# Reshaping a minibinder against an OsmC-like protein

The starting design is an 88-residue minibinder that lays a strand alongside a strand of its target, an OsmC-like protein from Dacrymycetaceae, and rests its helices against the neighbouring target helix. Nothing here has been made or tested; structures and outcomes alike are computed.

Target sequence: MVPPKELGGKGDGHNPEQLFAIGYAACFLGAFRLAAARSHVKLPDTTTVESHVGLGPYGPGFAIAVELNVTVPGKESEKEVVEAAAHTAHNEICPYSNATRGNVDVKLNVKFA

Starting binder: MDREFVREVVKASLRFFPDVTEEQVEDAVDYVADNADDLDAQLDKFAKPVGDDDGDSVTYVAKINPKNPLKAMAFVHLYMALLLKAAS

Binder V58, Y60, A62 and I64 form backbone hydrogen bonds with target L55, V53, S51 and V49, respectively. From the binder's third helix, D40 and D44 hydrogen-bond to target H14, while L43 and F46 cover target I22. The fourth helix runs over target L19, G23 and C27, and binder D19 forms a salt bridge with target R33. Each mutant is made from, and compared with, the best design so far, the incumbent.

## F17Q

The predicted outcome for F17Q, set against the starting design, is a wash. The loop phenylalanine lies on target A26, C27 and G30. Glutamine instead hydrogen-bonds to the A26 backbone, while binder P18 picks up target G30 and L34. These gains may offset the lost ring, and F17 stays.

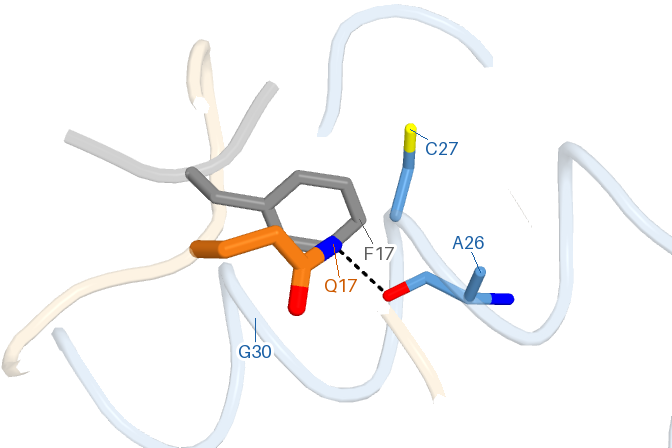
F17Q beside target A26, C27 and G30, with the old side chain gray, the new one orange and target residues blue. Each close-up shows one of several predicted models, with close polar atoms joined by dashes; the discussion ignores those that don't recur across predictions.

## K63W

The K63W mutant is predicted to bind less strongly than the incumbent. Lysine lies across target T48 and E50, whereas tryptophan yields no reliable placement. A flexible, positive side chain probably suits this acidic neighbourhood better than a bulky ring.

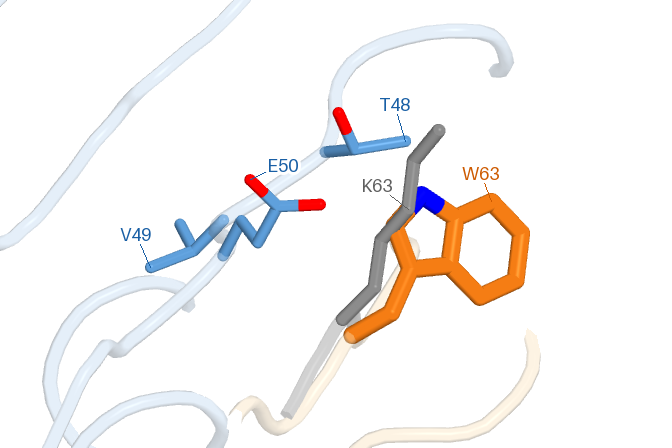
K63W with target T48, V49 and E50.

## A47L

A47L improves modelled engagement of the target. This loop position still touches target Q18 and I22 but loses its backbone hydrogen bond to Q18, while binder K48 gains a salt bridge with target E50. Fuller hydrophobic cover of I22 and the new charge pair plausibly outweigh the loss. This becomes the incumbent.

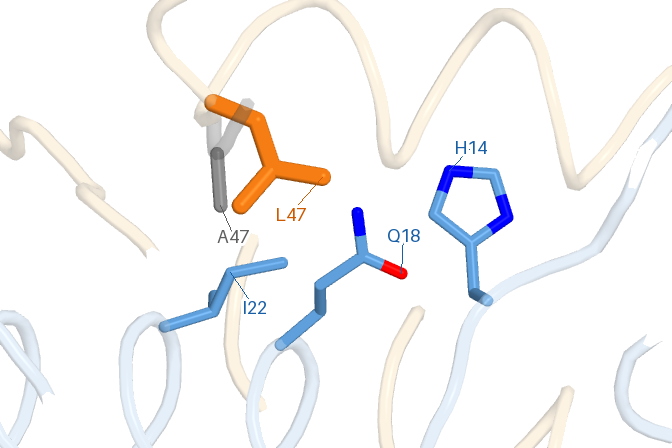
A47L with target H14, Q18 and I22.

## V76T+L83N

Carrying V76T+L83N, the binder is expected to attach about as firmly as before. In the fourth helix, threonine keeps target L19 but loses I22, and asparagine gives up target P4 and L7. Binder M73 gains target A26. The lost contacts seem dispensable or compensated, and neither change is kept.

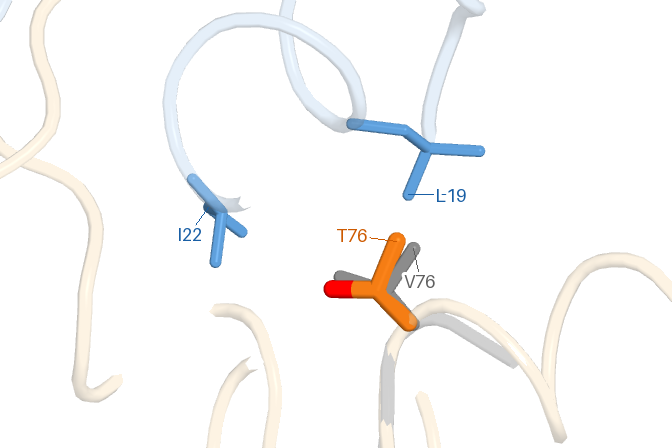
V76T with target L19 and I22.

## I64F

Against the incumbent, I64F is a predicted loss. The ring keeps the strand's backbone bond to target V49, still touches A25 and A26, and reaches L29, but binder P66 loses target T47. The extra bulk may displace the loop that follows the strand.

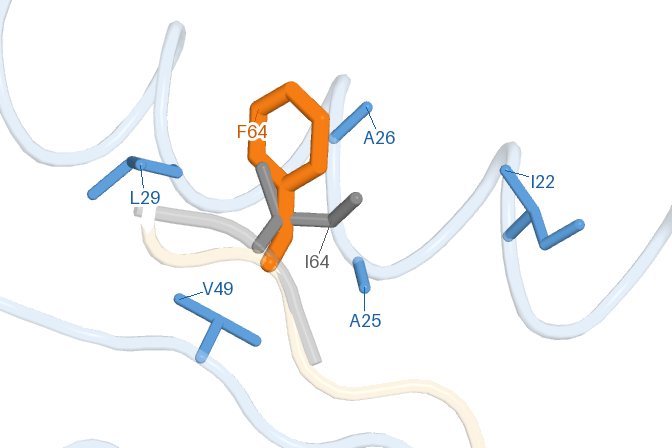
I64F among target I22, A25, A26, L29 and V49.

## I64V+L83R

In the model, I64V+L83R appears to bind more strongly than the incumbent. Valine retains isoleucine's contacts and adds target L29, while arginine leaves target P4 and L7 and only grazes H14. Phenylalanine also reaches L29, so valine's advantage, if any, may be its compactness. Neither change can be credited alone, and both go forward.

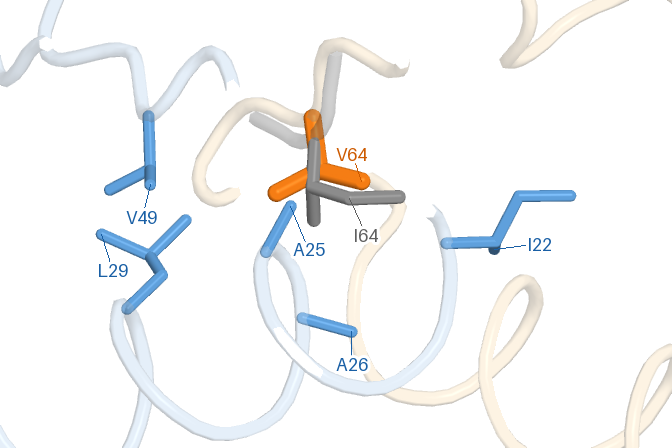
I64V among target I22, A25, A26, L29 and V49.

## V76F

V76F reduces predicted engagement. The side chain trades target I22 for L19 and G23, while binder Y79 loses its packing against target H14 and binder T59 leaves target G54. Since the similarly sized threonine is tolerated in the earlier pair, the trouble is probably bulk between the helices.

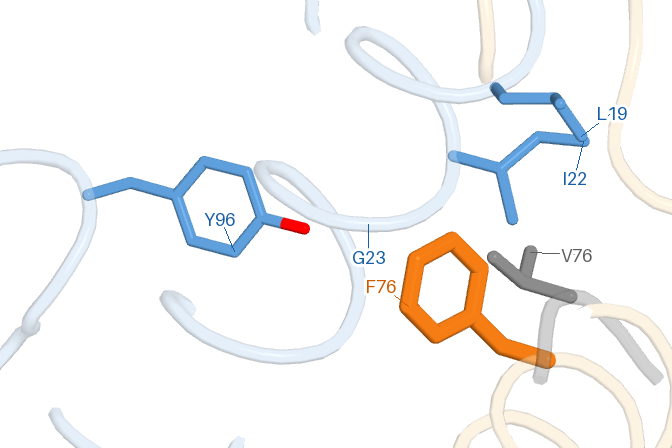
V76F with target L19, I22, G23 and Y96.

## P66D

With P66D, the binder is expected to hold about equally firmly. The loop proline touches target L29, D45 and T47. Aspartate makes a backbone hydrogen bond with T47 and a salt bridge with target R33, but binder D19 loses its own bridge to R33, and the new carboxylate sits near the negative D45. The effects seem to cancel, and the incumbent stands.

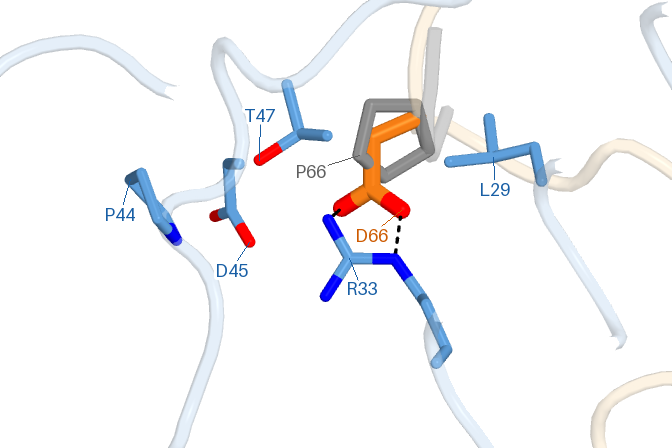
P66D with target L29, R33, P44, D45 and T47.

## D40M

The computed outcome for D40M is a large loss. Aspartate rests against target H14 and hydrogen-bonds to it; with methionine, the binder cannot be placed with confidence. A nonpolar side chain presumably cannot replace the carboxylate as the histidine's partner.

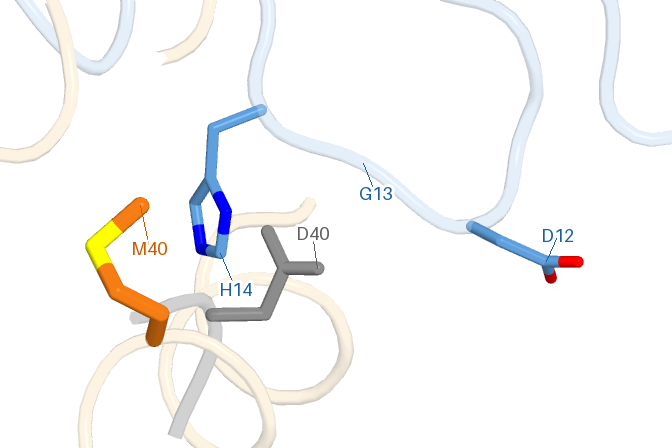
D40M laid onto the earlier design's pose, with target D12, G13 and H14.

## V58G

The V58G mutant is predicted to bind more weakly than the incumbent. The backbone bond to target L55 survives, but contact with target E6 goes, and binder T59 loses target H52 and G54. Valine favors strand geometry, so flexible glycine may loosen this end of the pairing.

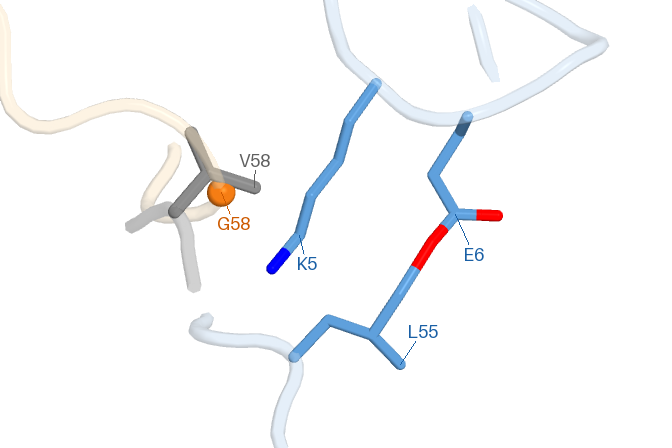
V58G with target K5, E6 and L55.

## L47Y

Modelled engagement falls with L47Y. Tyrosine keeps target Q18 but exchanges I22 for H14, and binder T59 loses target G54. Taken with alanine, this suggests a size optimum: leucine covers I22 well, whereas the larger ring points elsewhere.

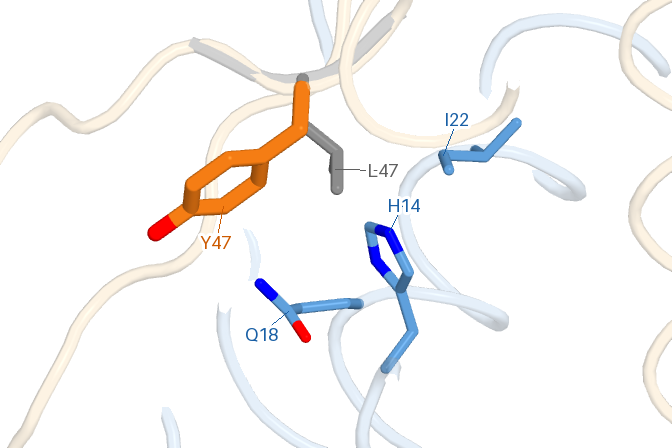
L47Y with target H14, Q18 and I22.

## A62K

Carrying A62K, the binder is expected to attach far less firmly. Alanine tucks its methyl against target A21 and I22 while its backbone pairs with S51. The mutant has no dependable bound arrangement, probably because a long, charged side chain cannot fit this tight, nonpolar space.

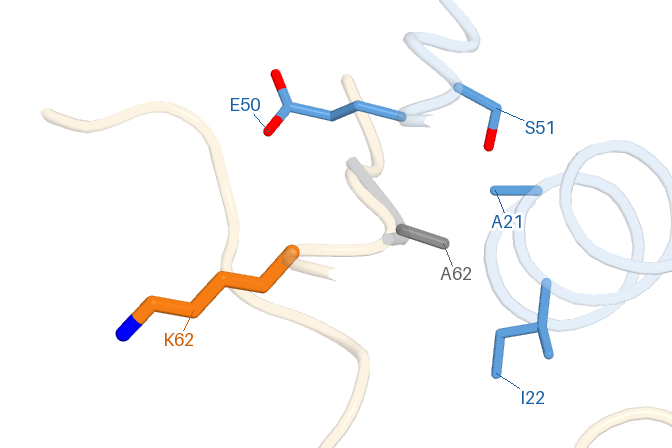
A62K laid onto the earlier design's pose, with target A21, I22, E50 and S51.

## L43H

The binder change L43H comes out as a predicted loss. Histidine keeps target H14 and I22 and adds L19; binder L47 gains H14, and binder M73 gains target C27. However, binder Y79 loses both its packing and its hydrogen bond with H14, and binder K48 leaves target E50. A polar ring may upset the arrangement around H14 despite the added contacts.

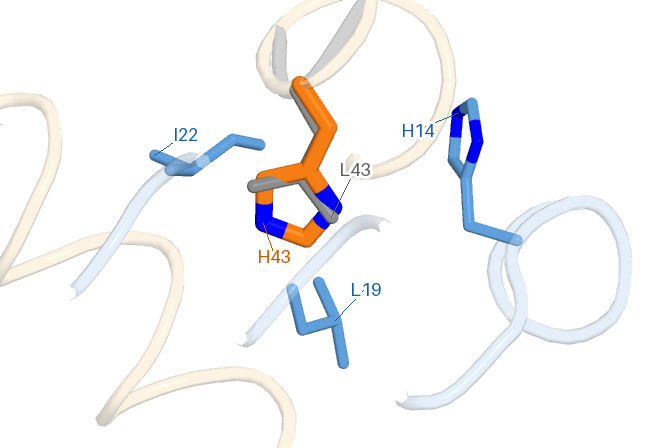
Binder L43H with target H14, L19 and I22.

## P66L

The P66L mutant is computed to bind more strongly than the incumbent. Leucine keeps target L29, D45 and T47, adds target R33 and L43, and forms backbone hydrogen bonds with D45 and T47. Binder M73 also gains target C27. Replacing proline frees a backbone amide, as aspartate does too, but leucine offers hydrophobic surface without charge repulsion, which likely explains the difference. The change is kept.

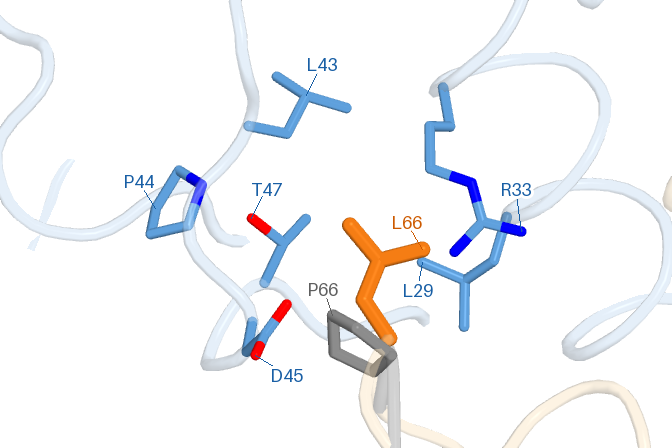
P66L with target L29, R33, L43, P44, D45 and T47.

## D40R

D40R sharply reduces predicted engagement. Arginine loses target H14 and finds no lasting partner. Binder D19 and P69 gain target L34 and L29, respectively, but binder L66 loses its backbone bond to target D45 and binder M73 leaves target A26. Together with methionine, this suggests that H14 needs a short hydrogen-bond acceptor here.

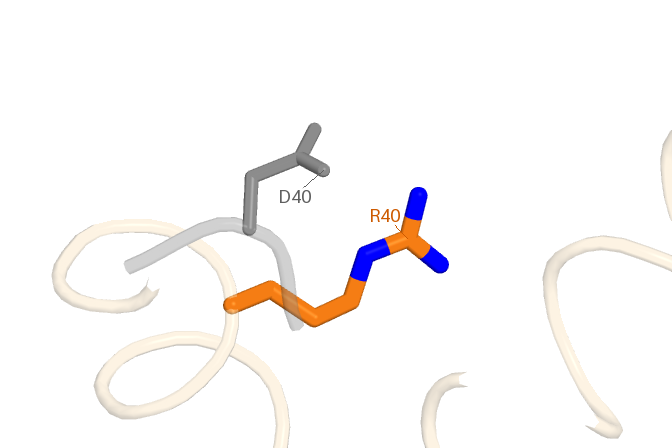
D40R, with the old binder laid onto the new pose and no target residue near enough to draw.

## L70Y

With L70Y, the binder is expected to hold less firmly. Neither side chain at this fourth-helix position touches the target consistently, and elsewhere binder P69 gains target L29 and binder V76 gains target L19. The contacts do not explain the loss.

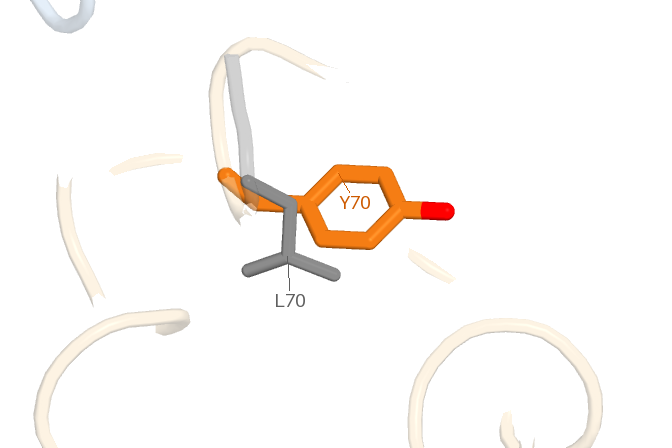
L70Y, with no target residue near enough to draw.

## P69A

Relative to the incumbent, P69A is a predicted wash. Alanine keeps target A26 and adds L29; binder P18 gains target L34, while binder L66 loses its packing against target T47. Either small side chain seems adequate in this helix, and proline stays.

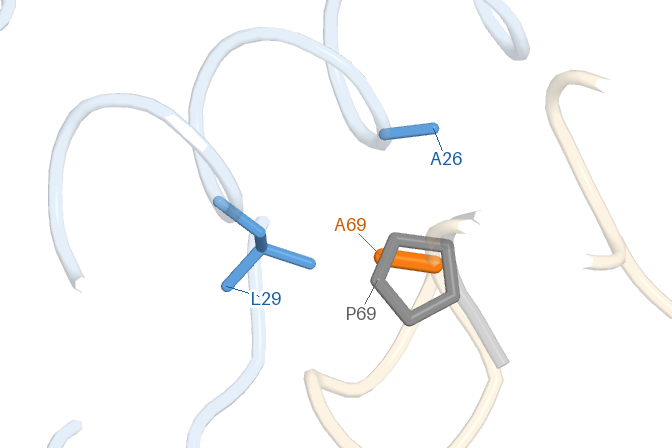
P69A with target A26 and L29.

## K67N

The K67N mutant appears, in the model, to bind about as strongly as the incumbent. The loop lysine leans on target D45, whereas asparagine makes a backbone hydrogen bond with it, and binder V76 gains target L19. This looks like an even exchange, and it is not kept.

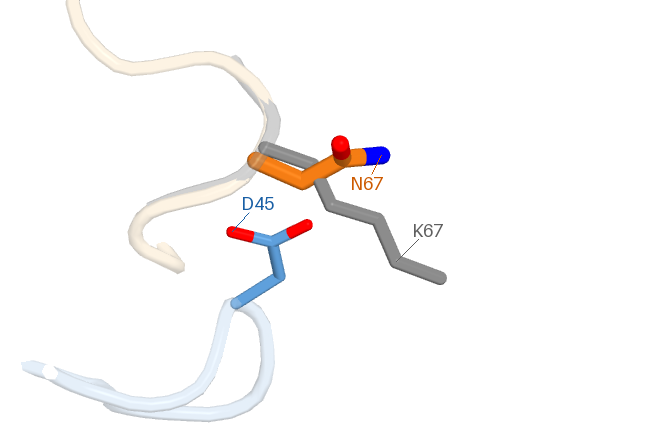
K67N with target D45.

## A47L+I64V+P66L+L83R

The best design overall carries A47L+I64V+P66L+L83R. It is predicted to be far better than the start, with a confidently modelled interface.

Final binder: MDREFVREVVKASLRFFPDVTEEQVEDAVDYVADNADDLDAQLDKFLKPVGDDDGDSVTYVAKVNLKNPLKAMAFVHLYMALRLKAAS

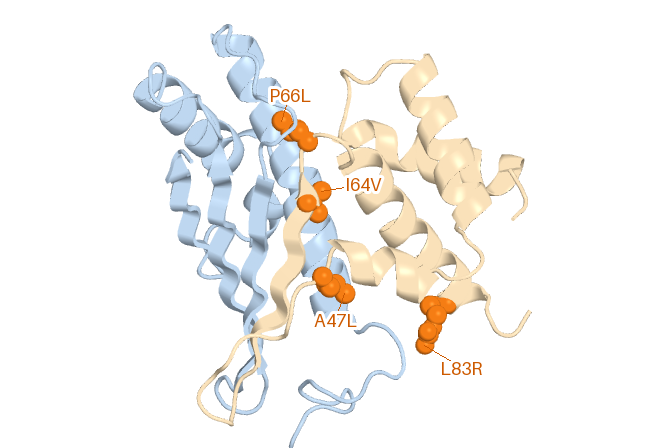
The final complex, with the target pale blue, the binder pale orange and side chains that differ from the start as orange spheres.

## What this target wants from a binder

The predictions favor a binder strand paired along target V49 to L55, with a strand-forming residue such as valine at binder position 58, tiny alanine at 62, lysine at 63 beside target E50, and a compact aliphatic residue at 64. Leucine at binder 66 extends the backbone pairing to target T47 and D45 while covering target L29 and L43.

On the helical side, they favor aspartate at binder 40 facing target H14, with binder D44 and Y79 bonding nearby. Moderate aliphatic side chains suit the surface around target I22: leucine at binder 43 and 47, and valine at 76. Binder positions 17, 67, 69 and 83 look more forgiving.

Above all, the predictions argue against giving up binder D40 or putting a long, charged residue at 62. They also disfavor glycine at 58 and the aromatic rings tried at binder 43, 47, 63, 64, 70 and 76, even where a ring reaches more of the target.